Designing a minibinder against a bacterial pentapeptide repeat protein

The starting design is a 70-residue helical minibinder, and its target is a bacterial pentapeptide repeat-containing protein. Every structure and every effect on binding described here is computed, not measured.

Target sequence: MAEITRRELVLALIQIHEDLKPRLSGVDLSGLDLSYLNLSGADLGAANLEGANLKGINLTNAFLGGANLQNADLTDAYLRNAIFQGVDLRGADLTNASTNGATFRKCQIEGATVPAGFVQLA

Starting binder sequence: MFKKLIKRIKKVFGIDPDEYKEYESEDMTLEEAKEAAKKILEIGLKKQGKEEDLEELLDIAKEAIEKEAQ

The binder's first helix lays Leu5, Ile9, Val12 and Phe13 against a hydrophobic patch formed by target Val10, Leu13, Ile14 and Leu37. Binder Arg8 hydrogen-bonds to the backbone of target Ile14, and the backbone at binder Lys11 and Val12 bonds to target Asn38. Binder Gln48, in the second helix, and Lys50, in the following loop, rest on target Tyr36. The third helix pairs Asp53 and Glu56 with target Arg6, and Asp59 and Glu63 with target Arg7, while its Ile60 and Ala64 extend the hydrophobic contact.

All replacements are in the binder. Each variant is made from, and compared with, the best design so far, called the parent.

1. Q: Does Y23F help or harm predicted binding? A: It helps, and the variant becomes the parent. The replacement removes a hydroxyl from a binder loop, where neither Tyr23 nor Phe23 keeps a steady contact with the target. Elsewhere, binder Arg8 moves its hydrogen bond from the backbone of target Ile14 to that of target Leu13, and binder Phe13 gains packing on Ile14. The benefit may be indirect, since the contacts at position 23 do not explain it.

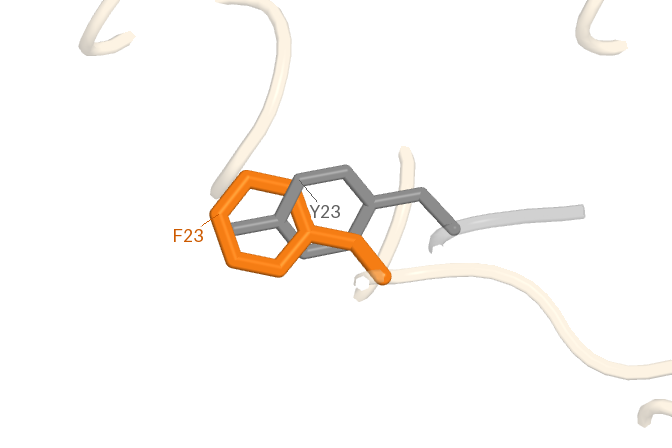
Y23F, with the old binder laid onto the new pose; close-ups show the old side chain gray, the new one orange and target residues blue, though none is near enough to draw here. Dashes in these pictures mark polar contacts in a single prediction; a bond that most other predictions lack is treated as absent in the text.

2. Q: What would you expect from F13L? A: Expect stronger binding, probably, so Leu13 is carried forward. In the first helix, binder Phe13 packs against target Val10 and Ile14, whereas the leucine only brushes target Val10, Tyr36 and Leu37. Less contact thus accompanies a better prediction. Perhaps a smaller hydrophobic side chain lets the helix settle more comfortably on the patch.

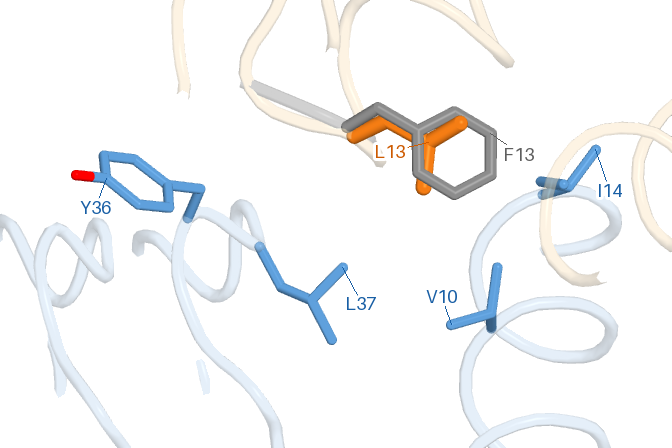
F13L, with target Val10, Ile14, Tyr36 and Leu37.

3. Q: True or false: D53E changes predicted binding very little. A: False; it deteriorates sharply, and the parent stays. In the third helix, both Asp53 and Glu53 form a salt bridge with target Arg6 and sit near the like charge of target Asp33. These unchanged contacts do not account for the loss. One possibility is that the extra methylene is hard to accommodate between an attracting and a repelling neighbour.

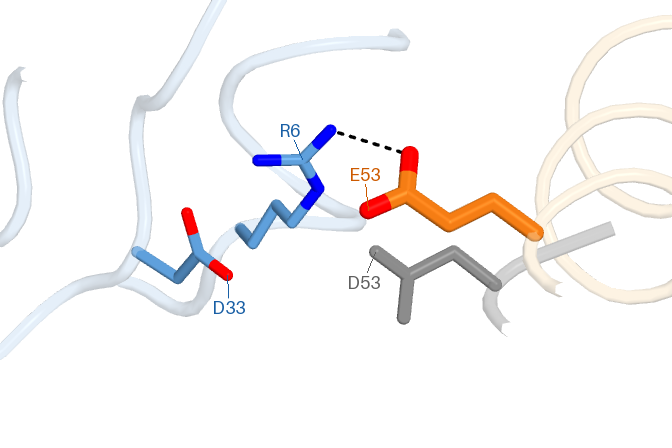
D53E, with target Arg6 and Asp33.

4. Q: Does E56D compromise predicted binding relative to the parent? A: Yes, severely, and it is set aside. Binder Glu56, also in the third helix, forms a salt bridge with target Arg6. In this model the shorter Asp56 loses that bridge and merely grazes target Arg7. The charge is conserved, so the missing pairing is the likely cost.

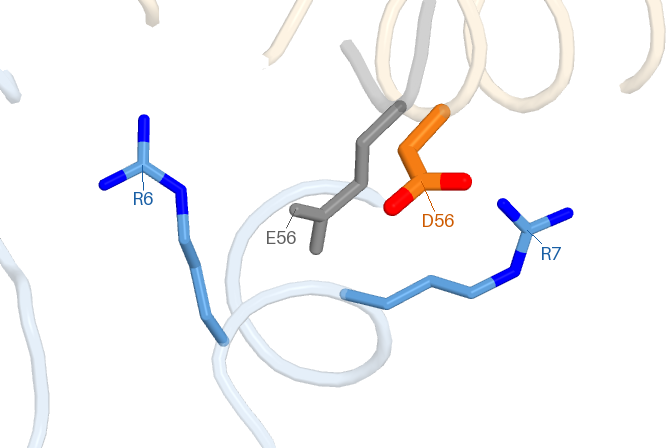
E56D, with target Arg6 and Arg7.

5. Q: Is L5M predicted to help or to harm? A: Neither, really, and the parent keeps Leu5. That first-helix leucine makes only glancing contact with target Ile14. The longer, more flexible methionine packs against it, and the backbone of binder Lys11 gains a hydrogen bond to target Asn38. Added contacts need not add up to a better design.

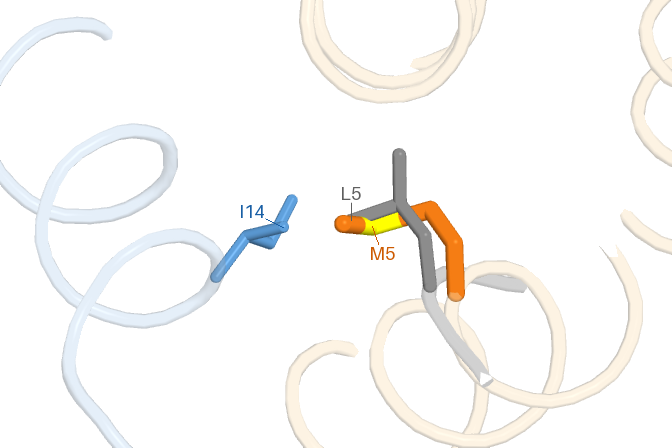
L5M, with target Ile14.

6. Q: What should we expect if E56Y is applied? A: Weaker binding is likely, so the parent stands. Tyr56 packs on target Arg7 but has no charge to replace the salt bridge between Glu56 and target Arg6. Binder Asp59 and Glu63 also lose their bridges to Arg7, and binder Ile9 leaves target Ile14. Binder Arg8 picks up contacts with target Ile16 and Glu18, and binder Leu13 with target Val10, but these apparently cannot repay the lost charge pairing.

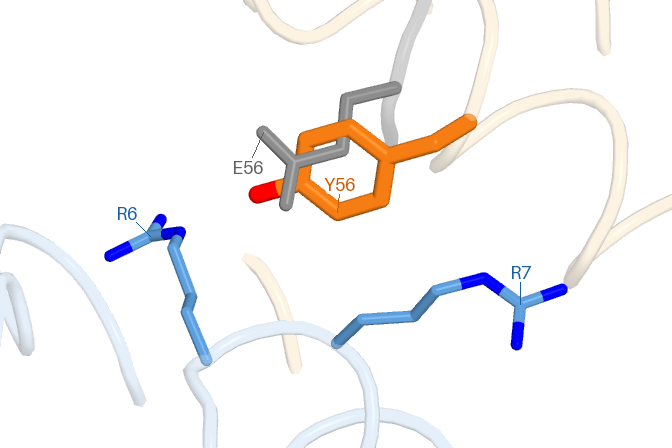
E56Y, with target Arg6 and Arg7.

7. Q: True or false: with E56G, predicted binding stays close to the parent's. A: False; it falls a long way, and Glu56 is retained. Glycine removes the carboxylate that pairs with target Arg6, and its flexibility tends to destabilize helices. Either could matter, but the prediction gives no reliable placement from which to read new contacts.

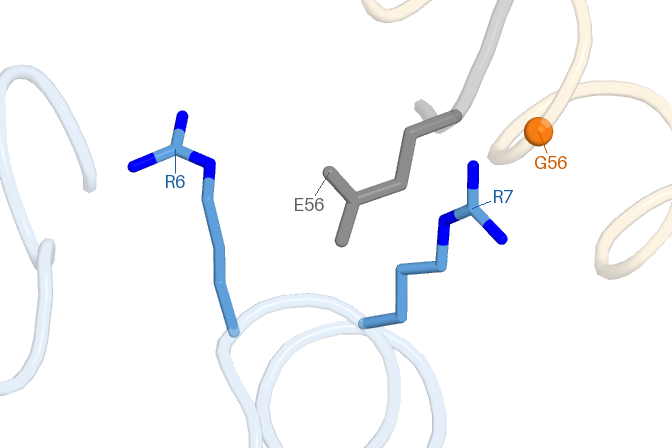
E56G, with target Arg6 and Arg7.

8. Q: Does A64E weaken binding in the model? A: Yes, greatly, and it is discarded. Binder Ala64, in the third helix, lies lightly against target Leu11 and Ile14. With glutamate there, the modelled arrangement is too uncertain to interpret. A reasonable inference is that a larger, charged side chain is unwelcome beside these hydrophobic residues, where it would have to shed water without an obvious partner.

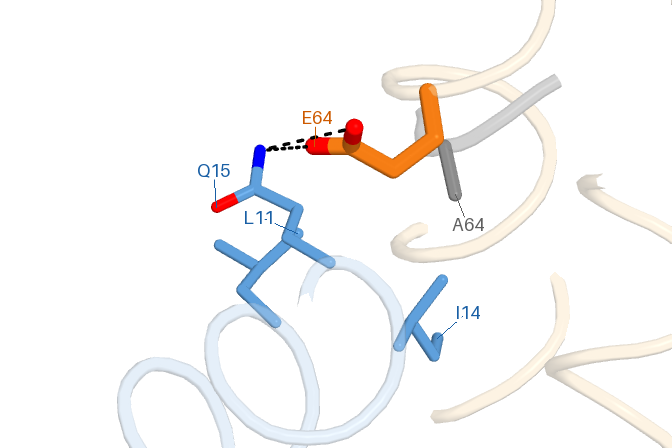
A64E, with target Leu11, Ile14 and Gln15.

9. Q: Does R8Y help or harm the modelled binding? A: It harms it badly, so Arg8 stays. From the first helix, the arginine hydrogen-bonds to the backbone of target Leu13 and packs on target Ile14. Tyr8 does neither, resting on target Glu18 instead, and binder Glu63 loses its packing on target Leu11. Arginine probably suits this spot because its long stem can lie on a hydrophobic surface while its tip reaches a backbone carbonyl.

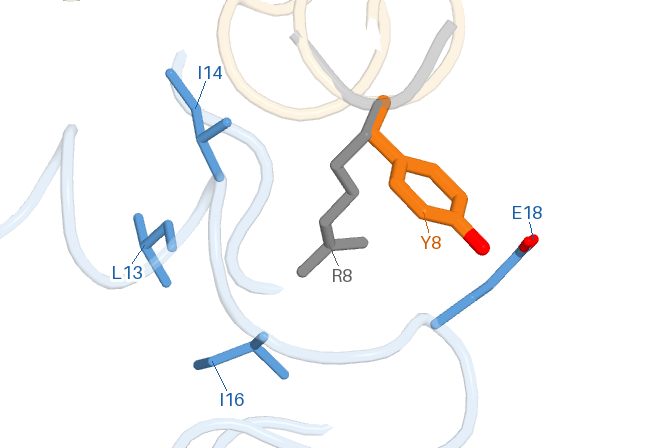
R8Y, with target Leu13, Ile14, Ile16 and Glu18.

10. Q: What would you predict for L13I? A: Probably weaker binding, and the leucine is kept. Binder Leu13 lightly touches target Val10, Tyr36 and Leu37, but isoleucine brushes only Tyr36. The backbone hydrogen bond between binder Gly14 and target Tyr36 disappears, as does the bridge from binder Glu56 to target Arg6. Binder Arg8 trades the backbone of target Leu13 for those of Ile14 and Ile16, and binder Leu5 packs on Ile14. Since the two side chains are isomers, shape is the likely cause: branching next to the backbone may shift the helix.

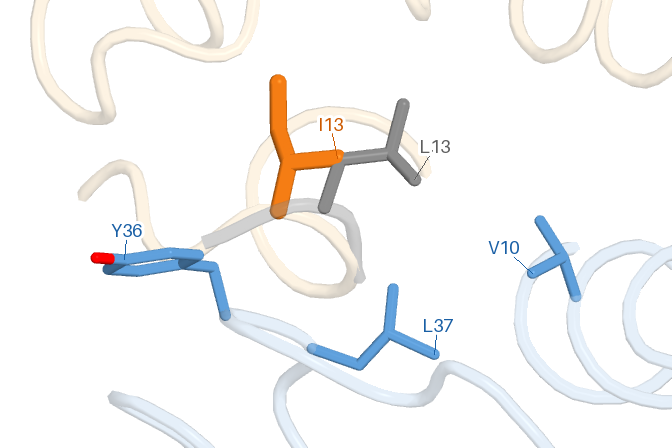
L13I, with target Val10, Tyr36 and Leu37.

11. Q: True or false: K4R and V12F together make little difference to predicted binding. A: False; it becomes much weaker, and neither is kept. Both lie in the first helix. Where Lys4 only grazes target Glu18, Arg4 forms a salt bridge with it, and also packs on and hydrogen-bonds to target His17. Binder Val12 packs on target Leu13 and Ile14 and bonds backbone to backbone with Asn38; Phe12 keeps Leu13 and reaches Val10 and Leu37, but gives up Ile14 and that bond. Binder Arg8 shifts toward target Gln15 and Ile16, and binder Gly14 and Gln48 lose their hold on target Tyr36. The bulky ring may displace the helix, though this variant cannot separate the two replacements.

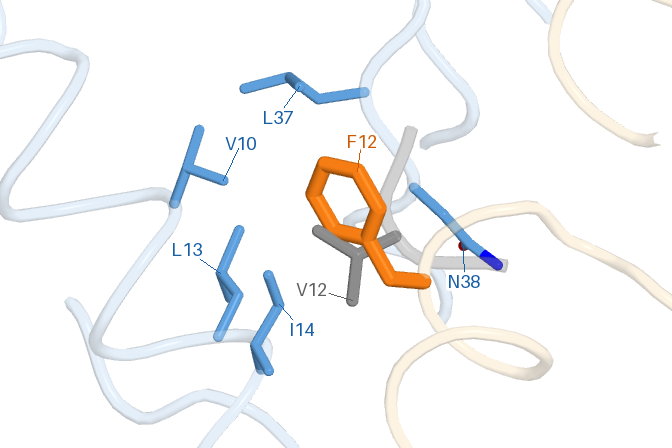
V12F, with target Val10, Leu13, Ile14, Leu37 and Asn38.

12. Q: Do Q48R and K67R together compromise predicted binding? A: No, they improve it, and both enter the parent. In the second helix, Arg48 packs on target Tyr36 as Gln48 does. Near the end of the third helix, Lys67 scarcely reaches target Gln15, whereas Arg67 hydrogen-bonds to it and packs on target Leu11. Binder Lys11 also gains a backbone bond to target Asn38, and binder Lys50 is no longer close to the like charge of target Arg6. Arginine's flat, charged tip suits both aromatic rings and polar partners, so either replacement could contribute.

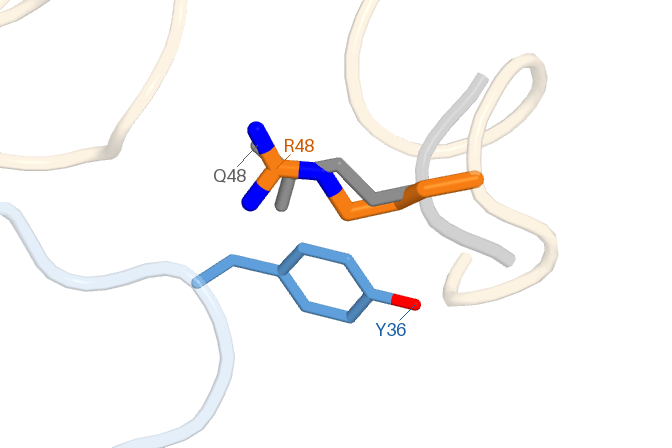
Q48R, with target Tyr36.

13. Q: Is L57F a help or a harm in the prediction? A: A help, and Phe57 is carried forward. In the third helix, Leu57 makes only slight contact with target Arg6, while phenylalanine packs against it. Binder Arg67 also gains packing on target Gln15. An aromatic face is a good partner for arginine, and it plausibly complements the neighbouring salt bridges from binder Asp53 and Glu56.

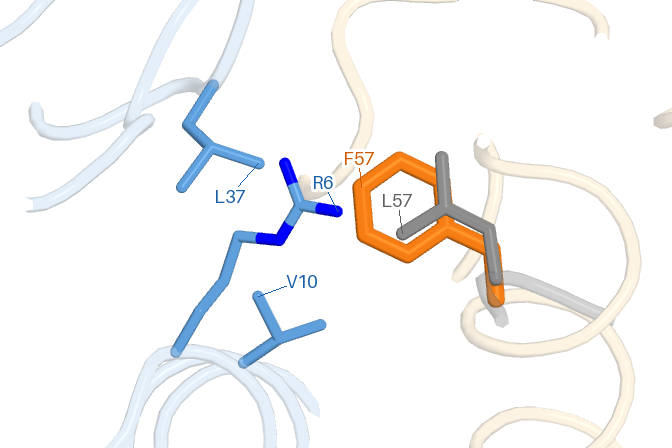
L57F, with target Arg6, Val10 and Leu37.

14. Q: What would you expect from E56D in the present parent? A: Expect roughly unchanged binding, so Glu56 remains. This time Asp56 preserves the salt bridge with target Arg6, which it loses in variant 4. The parent has since acquired Arg48, Phe57 and Arg67, which may hold the partners where the shorter acid can reach. The same replacement can fare differently in different surroundings, and here the outcome seems to follow the bridge.

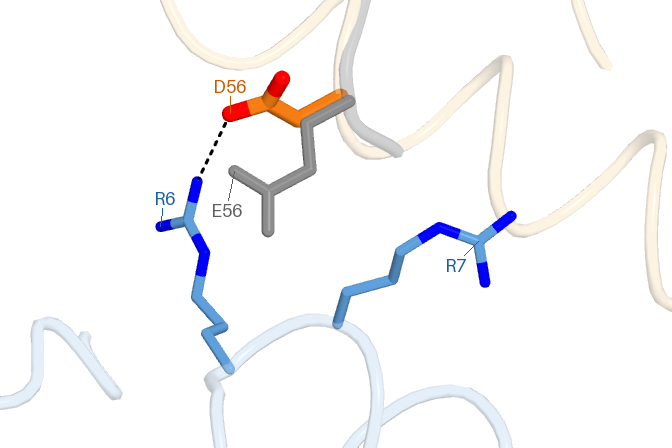
E56D, with target Arg6 and Arg7.

15. Q: True or false: D53M has little effect on predicted binding. A: False; it drops steeply, and Asp53 is retained. Methionine packs on target Arg6 and Asp33, removing the like-charge encounter with Asp33 but also the salt bridge to Arg6. Taken with D53E, which keeps the bridge and still fares badly, this suggests that the position needs both a negative charge and a short side chain.

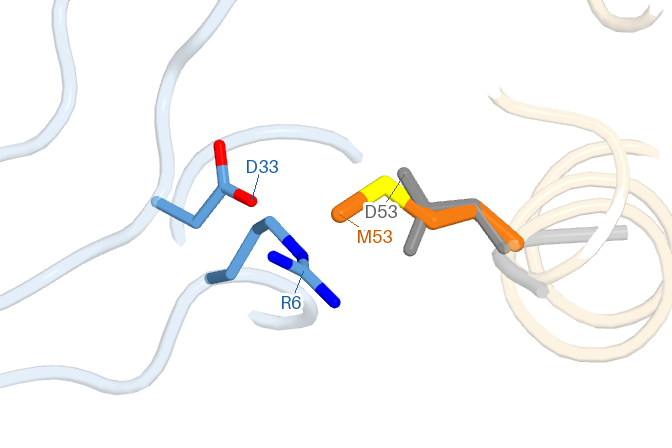
D53M, with target Arg6 and Asp33.

16. Q: Does V12I compromise the binding we would predict? A: Yes, heavily, and the parent is unchanged. Like Val12, binder Ile12 packs on target Leu13 and Ile14 and keeps the backbone bond with Asn38, so its own contacts offer no explanation. Elsewhere, binder Arg8 moves from the backbone of target Leu13 to Ile16, and binder Arg67 loses packing on target Gln15. Binder Leu5 gains packing on target Ile14, and binder Asp53 draws away from target Asp33. Even one added methylene may be enough to nudge a closely fitted helix.

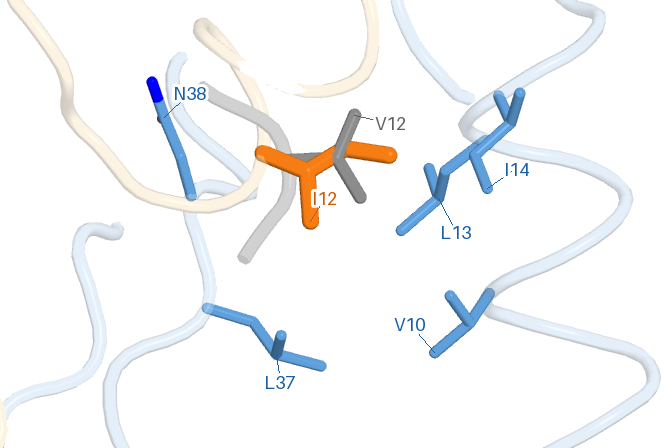
V12I, with target Val10, Leu13, Ile14, Leu37 and Asn38.

The best design overall is variant 13, which carries F13L, Y23F, Q48R, L57F and K67R. It is predicted to bind far better than the starting design, and its interface is modelled with confidence.

Final binder sequence: MFKKLIKRIKKVLGIDPDEYKEFESEDMTLEEAKEAAKKILEIGLKKRGKEEDLEEFLDIAKEAIEREAQ

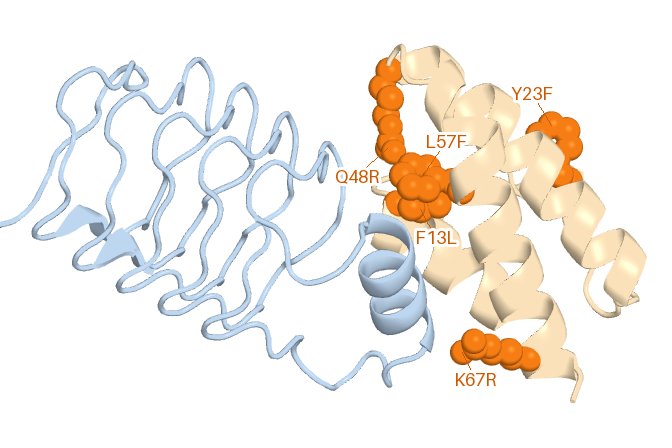
The whole final complex, with the target pale blue, the binder pale orange and the side chains that differ from the start as orange spheres.

What does this target want from a binder? On its hydrophobic patch, the predictions favor closely fitted aliphatic side chains: binder Ile9 and Val12 on target Ile14, leucine at binder position 13, and Ile60 against target Val10 and Leu11. They also favor polar anchors around that patch, with binder Arg8 reaching the backbone of target Leu13 and the backbone at binder positions 11 and 12 bonding to target Asn38.

Around target Arg6, they favor aspartate at binder position 53, an acid that can reach it from 56, and an aromatic ring at 57, with binder Asp59 pairing with target Arg7 nearby. At the edges, binder Lys50 pairs with target Asp33, and arginines at 48 and 67, tested only together, meet target Tyr36 and Gln15. Away from the interface, phenylalanine is preferred to tyrosine at 23.

In the binder, the predictions argue against more bulk at 12, isoleucine at 13, tyrosine at 8, a longer side chain at 53, an uncharged one at 56, and glutamate at 64.